# Fitting a nanobody to a YdhG-like protein

Our starting design is a 126-residue nanobody for which the model finds no settled position on the target, a YdhG-like domain-containing protein from Microbacteriaceae. All structures and binding effects described here come from structure prediction, not from laboratory tests.

Target sequence: MTRAEVDRYLSELDHPQAGTLAELCAIVRAADPRVQETIKWNAPSFFIAEHFATTGLSPRGQLRLVLHTGAKKLSEPLVVTVAGADGLLEWKGTDRAVVIVRDAEQLEGIREALGGVLRQWIAQTQPAP

Starting nanobody: QVQLVETGGGLVQPGGSLRLSCTASGFTLRDYGSRWVRQAPGKGLEWLSGIPAFTRFATYADSVKGRFTISRDNAKNTLYLQMNSLQPDDTAVYFCAADNFGFEDILDGAEGKEYWGQGTQVTVSS

Modelled complex:
Amino acid sequence: MTRAEVDRYLSELDHPQAGTLAELCAIVRAADPRVQETIKWNAPSFFIAEHFATTGLSPRGQLRLVLHTGAKKLSEPLVVTVAGADGLLEWKGTDRAVVIVRDAEQLEGIREALGGVLRQWIAQTQPAP
Amino acid sequence: QVQLVETGGGLVQPGGSLRLSCTASGFTLRDYGSRWVRQAPGKGLEWLSGIPAFTRFATYADSVKGRFTISRDNAKNTLYLQMNSLQPDDTAVYFCAADNFGFEDILDGAEGKEYWGQGTQVTVSS
């Protein structure tokens, strides 16, 4: 049901990056079979127990993926450590980072690295399976 | 100066229809998530419908699904709510609201902008 809402959102999106966003959503969805999705924060957002990855579009056409630990700030923030992702992440604290997605070609080039990042993020931020 | 201004409220008989308008000034409505919310006498706020930025993707509360239709006219910078099959329990003050909550709220609790209109009264009565 929430997958159907994201699919409908993407089909009705009037933005130059709509196709690239659809591919980004597919990559996040594929990171773990437990991943669920919904529209939150005005965009596709992904969770298992808590939201951990949220997409965003700007008026200027920039597409971003925010990796995070949920909306609620913790009194002791997690320290998330990611290997094999030099240059991919812009860290905004110990428990949040941003991936800038410029276009579909660049996204395809980082697909495997991004999958690895997502699996490491999930392992550190969500309950064990 | 930033404003949202609702119009189109009034008195209508049960089964009737009304169309509410909400015109934004001082910002571009397309760049914000937009929504309609109502408050019935003695009750809290009830979210009715919304449209995210950059899309015509509309969502509805179960209580109004099939009867109400939200739309946004980007050229007129205006949000609409078409209300059909109105019943007495739809009587409320109706507000439009817009927000750009997103990355900044997730990243560190930085403040997005949220704007509310003054509300317009809808009364459904014989």

Residues are numbered sequentially along each chain, not by an antibody scheme. Every swap is in one of the binder's loops, CDR1, CDR2 or CDR3, and each mutant is compared with the baseline, the best design so far.

## The binder's three loops

What does I106Y, a tyrosine for an isoleucine in CDR3, do? Predicted binding is essentially unchanged. The ring rests on the target's loop residue A71, which seems too little to anchor the nanobody.

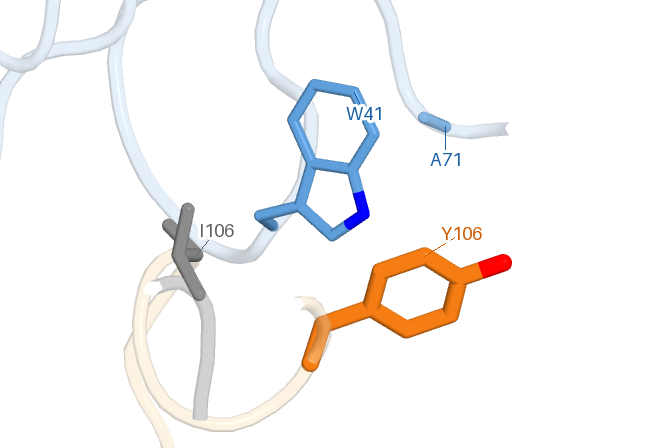
I106Y near target W41 and A71, with the old binder laid onto the new pose, the old side chain gray, the new one orange and target residues blue. Only one of the repeated predictions is pictured each time, with dashes for its possible hydrogen bonds; only those that persist from model to model count as bonds in the text.

What about G33L in CDR1 with I106L and L107W in CDR3? This mutant is about as likely to bind as the start, by the model. L33 meets target N42, L106 meets W41, and W107 lies against A71, K73 and R96. Extra hydrophobic bulk at these positions is apparently not enough.

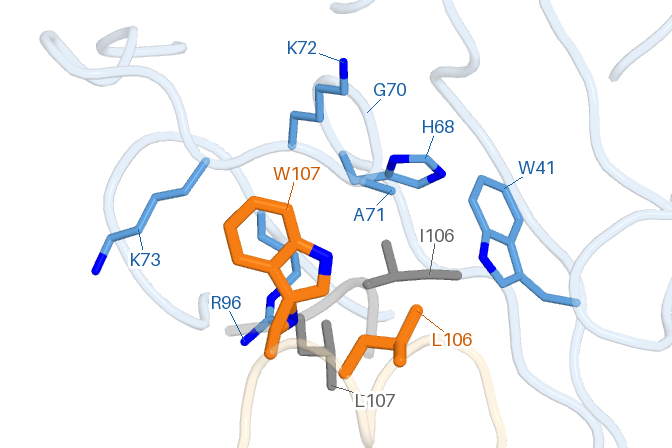
L107W and I106L, with target residues including W41, A71, K73 and R96.

Does G33L fare differently alongside F57Y in CDR2 and D99I in CDR3? No, expected affinity stays level. L33 again touches target N42, while I99 finds no lasting partner. Y57 lies against target R8, Y9 and I39, and its backbone hydrogen-bonds to E12, yet these contacts bring no overall gain.

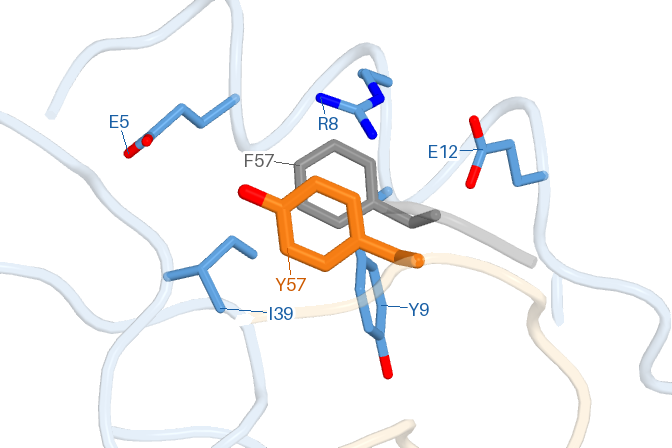
F57Y beside target E5, R8, Y9, E12 and I39.

What happens when F54Y and R56T in CDR2 accompany I106Y? Predicted binding is greatly improved, and this mutant becomes the baseline. The binder's Y54 pairs backbone to backbone with target D14, sits against H15 and S58, and hydrogen-bonds to the backbone of P59. T56 hydrogen-bonds to E12 on the target's helix, and Y106 leans on target W41.

Tyrosine offers a hydroxyl that phenylalanine lacks, and a short threonine may fit beside the helix more easily than arginine. Since I106Y alone makes no difference, the CDR2 swaps probably matter, but no single swap can take the credit.

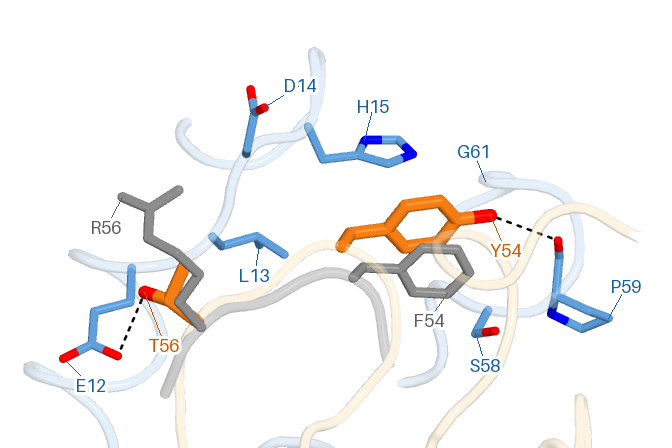
F54Y and R56T, with target residues including E12, D14, H15, S58 and P59.

How does this baseline respond to R30H in CDR1 plus A53T and A58E in CDR2? The mutant underperforms in silico. R30 forms a salt bridge with target D14 and hydrogen-bonds to its backbone; H30 still hydrogen-bonds to D14 but gives up the charge pairing. T53 and E58 only graze the target, like the alanines they replace. Although CDR3 gains contacts with target N42 and A71, the lost salt bridge may weigh more. The three swaps cannot be separated, however.

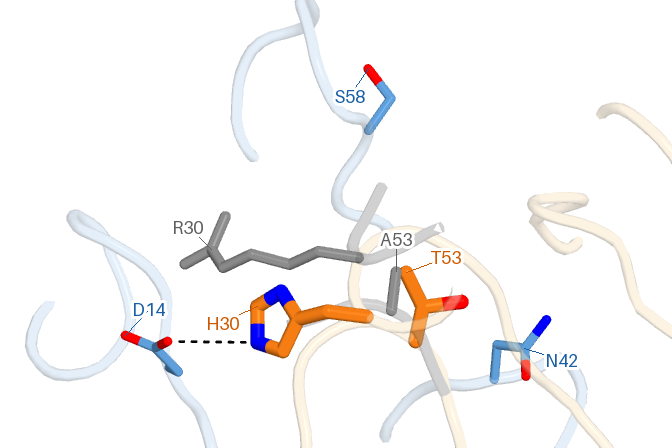
R30H and A53T near target D14, N42 and S58.

## The target's strands, loops and helix

What does a hydroxyl on a CDR3 ring, F103Y, change? Very little, in terms of predicted binding. Both rings nestle among target W41, T54, V66 and H68, and tyrosine adds hydrogen bonds to H68 and the backbone of G70. Elsewhere, bonds to target N42 appear while the binder's P52, E104 and L107 lose packing, so gains and losses may cancel.

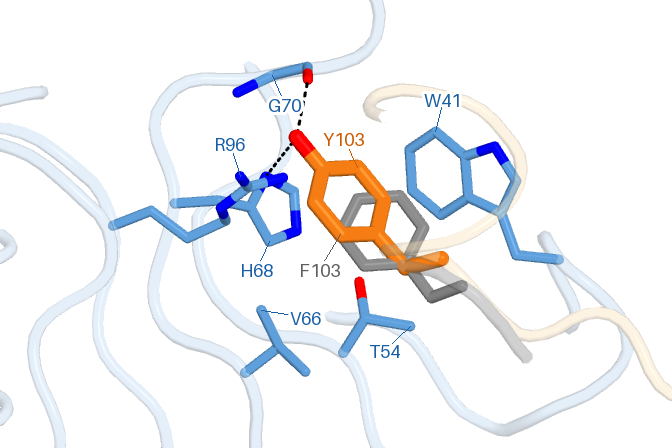
F103Y among target W41, T54, V66, H68, G70 and R96.

And if CDR1 trades an acid for an aromatic ring, with D31F? The mutant performs much like the baseline in silico. Either side chain merely brushes target P59, which suggests that little rests on this position.

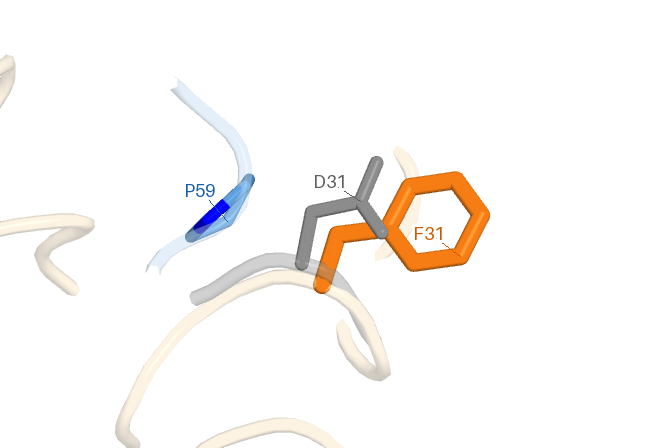
D31F next to target P59.

How does T55L in CDR2 fare? It is predicted to bind far worse. T55 tucks against target Y9 and L13, and with leucine the model can no longer place the nanobody reliably. Those hydrophobic neighbors might seem to invite leucine, but the space probably suits only a shorter side chain.

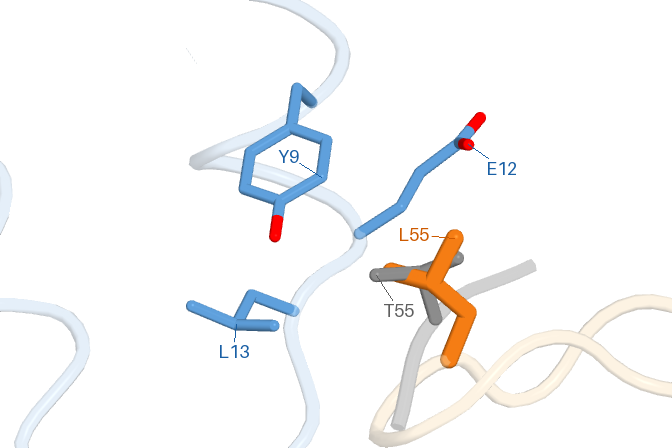
T55L beside target Y9, E12 and L13.

## CDR3 and the surface around target W41, R64 and R96

What follows from E104F? Predicted binding is sharply reduced. E104 forms a salt bridge with target R64 and rests on V66, both strand residues. Phenylalanine keeps only the V66 contact, the pose shifts, and the binder's Y106 and L107 come away from W41 and A71, respectively. The charge pair likely helps hold CDR3 in place.

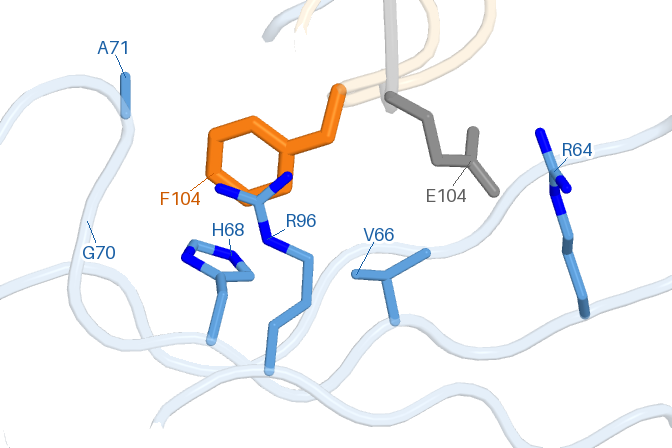
E104F, with target residues including R64, V66 and A71.

What of the opposite kind of swap, ring to acid, in Y106D? This is expected to reduce affinity. Y106 lies against target W41, whereas aspartate makes no stable contact. The nanobody shifts and, despite some new packing, loses the salt bridge from E104 to target R64 and the contacts of L107 with A71 and R96. A small charged group is presumably a poor partner for tryptophan's broad ring.

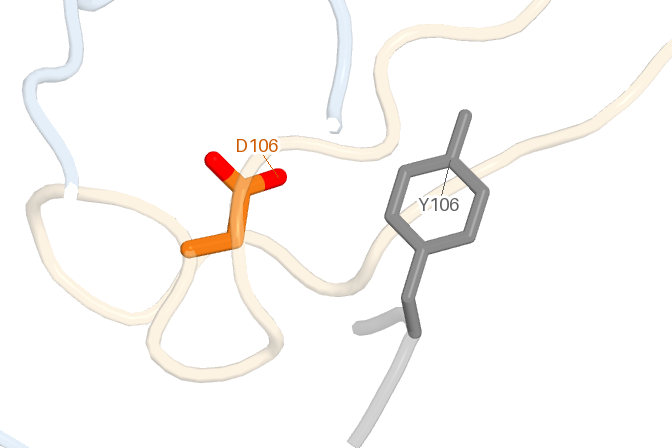
Y106D, with the old binder laid onto the new pose.

Where does D108Y leave us? About where we are, with predicted binding unchanged. The salt bridge from D108 to target R96 gives way to a ring lying against K92 and R96, and the binder's L107 leaves A71. Packing along those long basic side chains may compensate for the missing charge. The baseline keeps its aspartate.

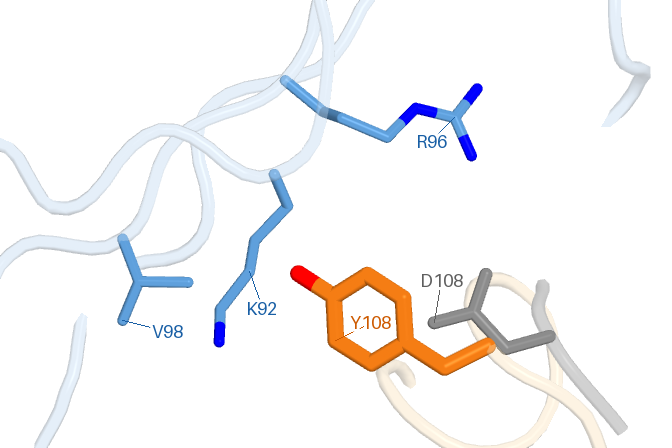
D108Y near target K92, R96 and V98.

What if position 103 shrinks, through F103V? This mutant outperforms the baseline in silico and replaces it. Valine touches the same target residues as phenylalanine: W41, T54, V66 and H68. The gains lie elsewhere, as the binder's L107 reaches H68 and its Y54 meets target L57 and hydrogen-bonds to the backbone of S58. A smaller hydrophobic group may let both loops settle closer than either ring allows.

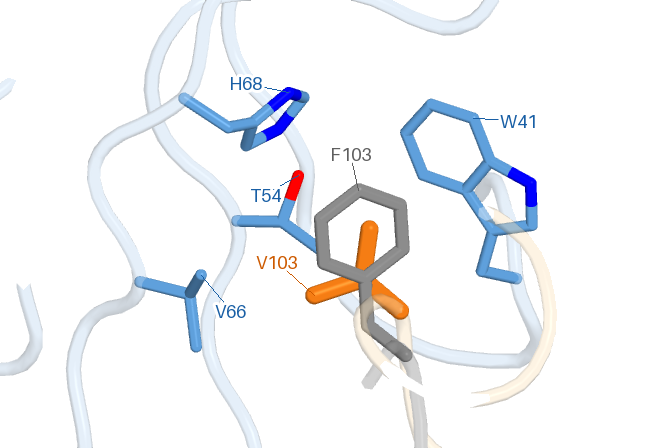
F103V among target W41, T54, V66 and H68.

## CDR1, CDR2 and the target's N-terminal region

How do D31Y, T55L and D99A, one in each loop, act together? They leave the design much less likely to bind, by the model. Y31 extends its reach from target P59 to R60 and G61, L55 stays against Y9 and L13, and A99 loses aspartate's faint touch on N42. The pose moves, and although new contacts form, R30 loses its salt bridge to target D14, P52 its contact with Y9, and T56 its backbone bond to E12. T55L is a suspect, given its effect alone, but the other swaps may contribute.

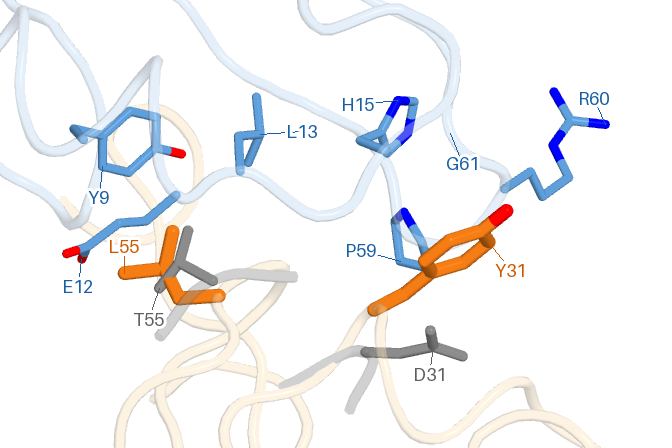
T55L and D31Y, with target residues including Y9, L13, P59, R60 and G61.

What would you expect from R30K, Y54L and F57H? Predicted affinity falls steeply. K30 keeps the salt bridge to target D14 but not the bond to its backbone. L54 preserves tyrosine's packing and backbone pairing, yet has no hydroxyl for target S58. H57 gains a hydrogen bond to target E12 but loses phenylalanine's contacts with E5 and I39, and the neighboring A58 loses its backbone bond to target R8. These losses may add up, though we cannot tell which dominates.

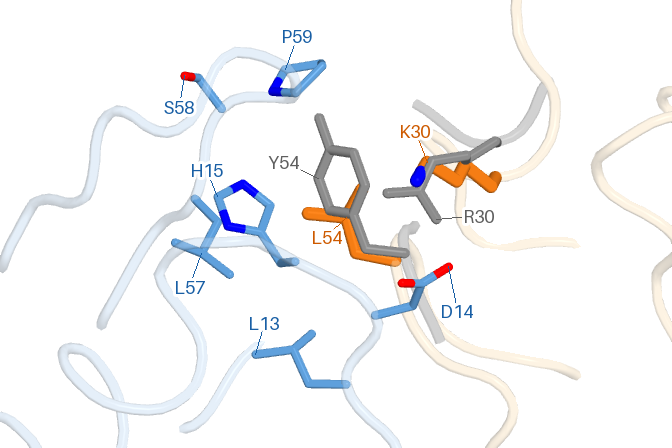
Y54L and R30K near target L13, D14, H15, L57, S58 and P59.

## Around target R64 and N42

Does a ring with a polar tip, E104Y, suit CDR3? No, it underperforms by a wide margin in silico. Tyrosine loses both the salt bridge to target R64 and the contact with V66, and only skims R96. The binder's D108 also loses its salt bridge to R96, and Y54 its bond to S58. Both aromatic swaps at 104 thus point to a need for glutamate's charge or slimmer shape.

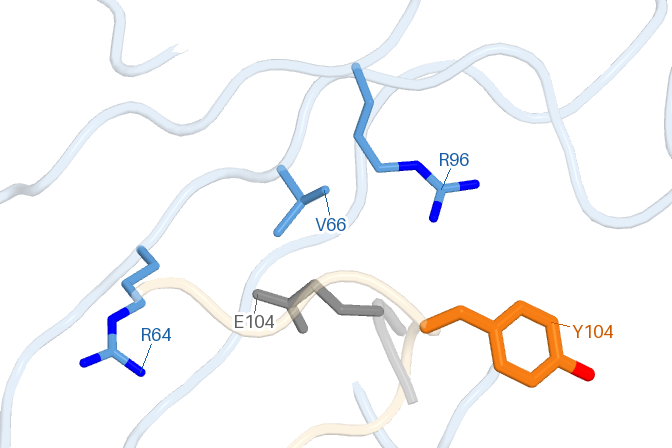
E104Y beside target R64, V66 and R96.

What about D99T on its own, near the start of CDR3? It is expected to reduce affinity greatly. D99 hardly reaches target N42, T99 has no persistent contact, and other CDR3 residues actually gain some. The contacts do not explain this result. Aspartate might support the loop's bound shape, which would also fit the D99A mutant, while the D99I mutant has no settled starting pose to lose.

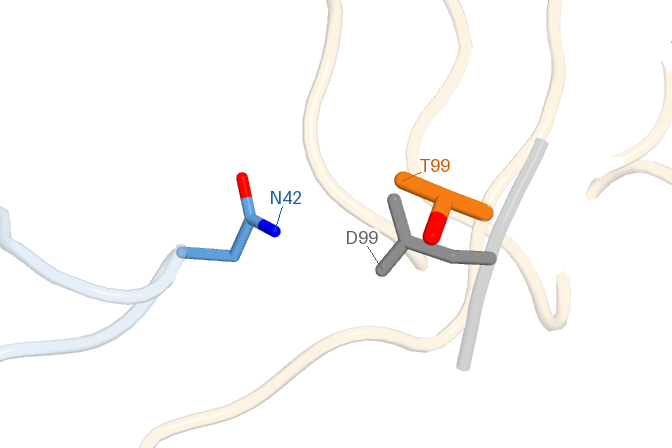
D99T near target N42.

What comes of replacing the proline in CDR2, with P52I? The mutant is predicted to bind better and becomes the baseline. Like proline, isoleucine sits against target Y9 and N42, but the binder's T55 now also touches E12, and D108 gains a salt bridge to K92. A freer backbone or a fuller hydrophobic side chain may help seat the nanobody.

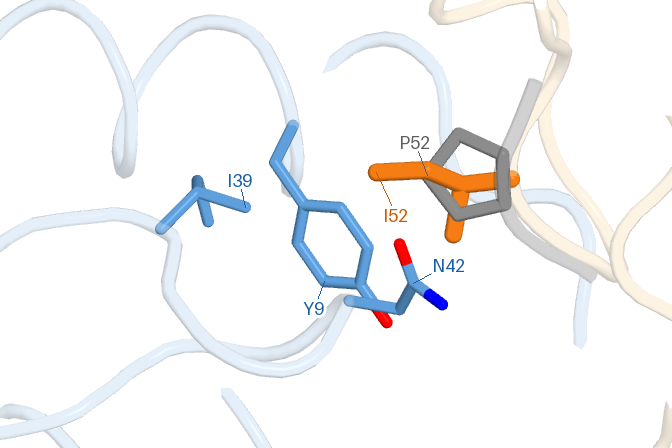
P52I beside target Y9, I39 and N42.

## The whole interface

The best design carries P52I, F54Y, R56T, F103V and I106Y. It has a confidently modeled interface and is predicted to bind far better than the start.

Final nanobody: QVQLVETGGGLVQPGGSLRLSCTASGFTLRDYGSRWVRQAPGKGLEWLSGIIAYTTFATYADSVKGRFTISRDNAKNTLYLQMNSLQPDDTAVYFCAADNFGVEDYLDGAEGKEYWGQGTQVTVSS

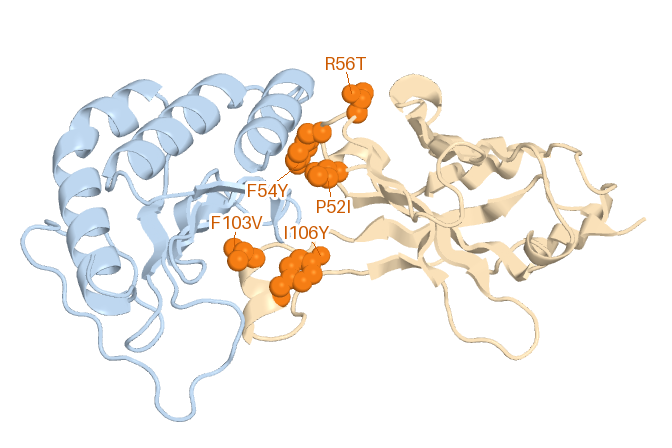
The final complex, with the target pale blue, the binder pale orange and side chains that differ from the start as orange spheres.

So what does this target want from a binder? Along its helix and adjoining loop, the predictions favor a close-fitting CDR2: isoleucine at 52, tyrosine at 54, compact threonines at 55 and 56, and phenylalanine at 57, with CDR1's R30 pairing with target D14. The preferences at 30, 54, 56 and 57 are less certain, because they rest on combined swaps.

In CDR3, the predictions favor a small hydrophobic residue at 103 against target W41, T54 and V66, and tyrosine over aspartate at 106 beside W41. Around them, the binder's acids meet the target's bases: E104 with R64, D105 with R60, and D108 with K92 and R96.

Positions 31 and 108 tolerate an aromatic ring with no predicted gain. The swaps to avoid, by the model, are leucine at 55, a ring at 104, aspartate at 106 and threonine at 99, where D99 is worth keeping even though it scarcely meets the target.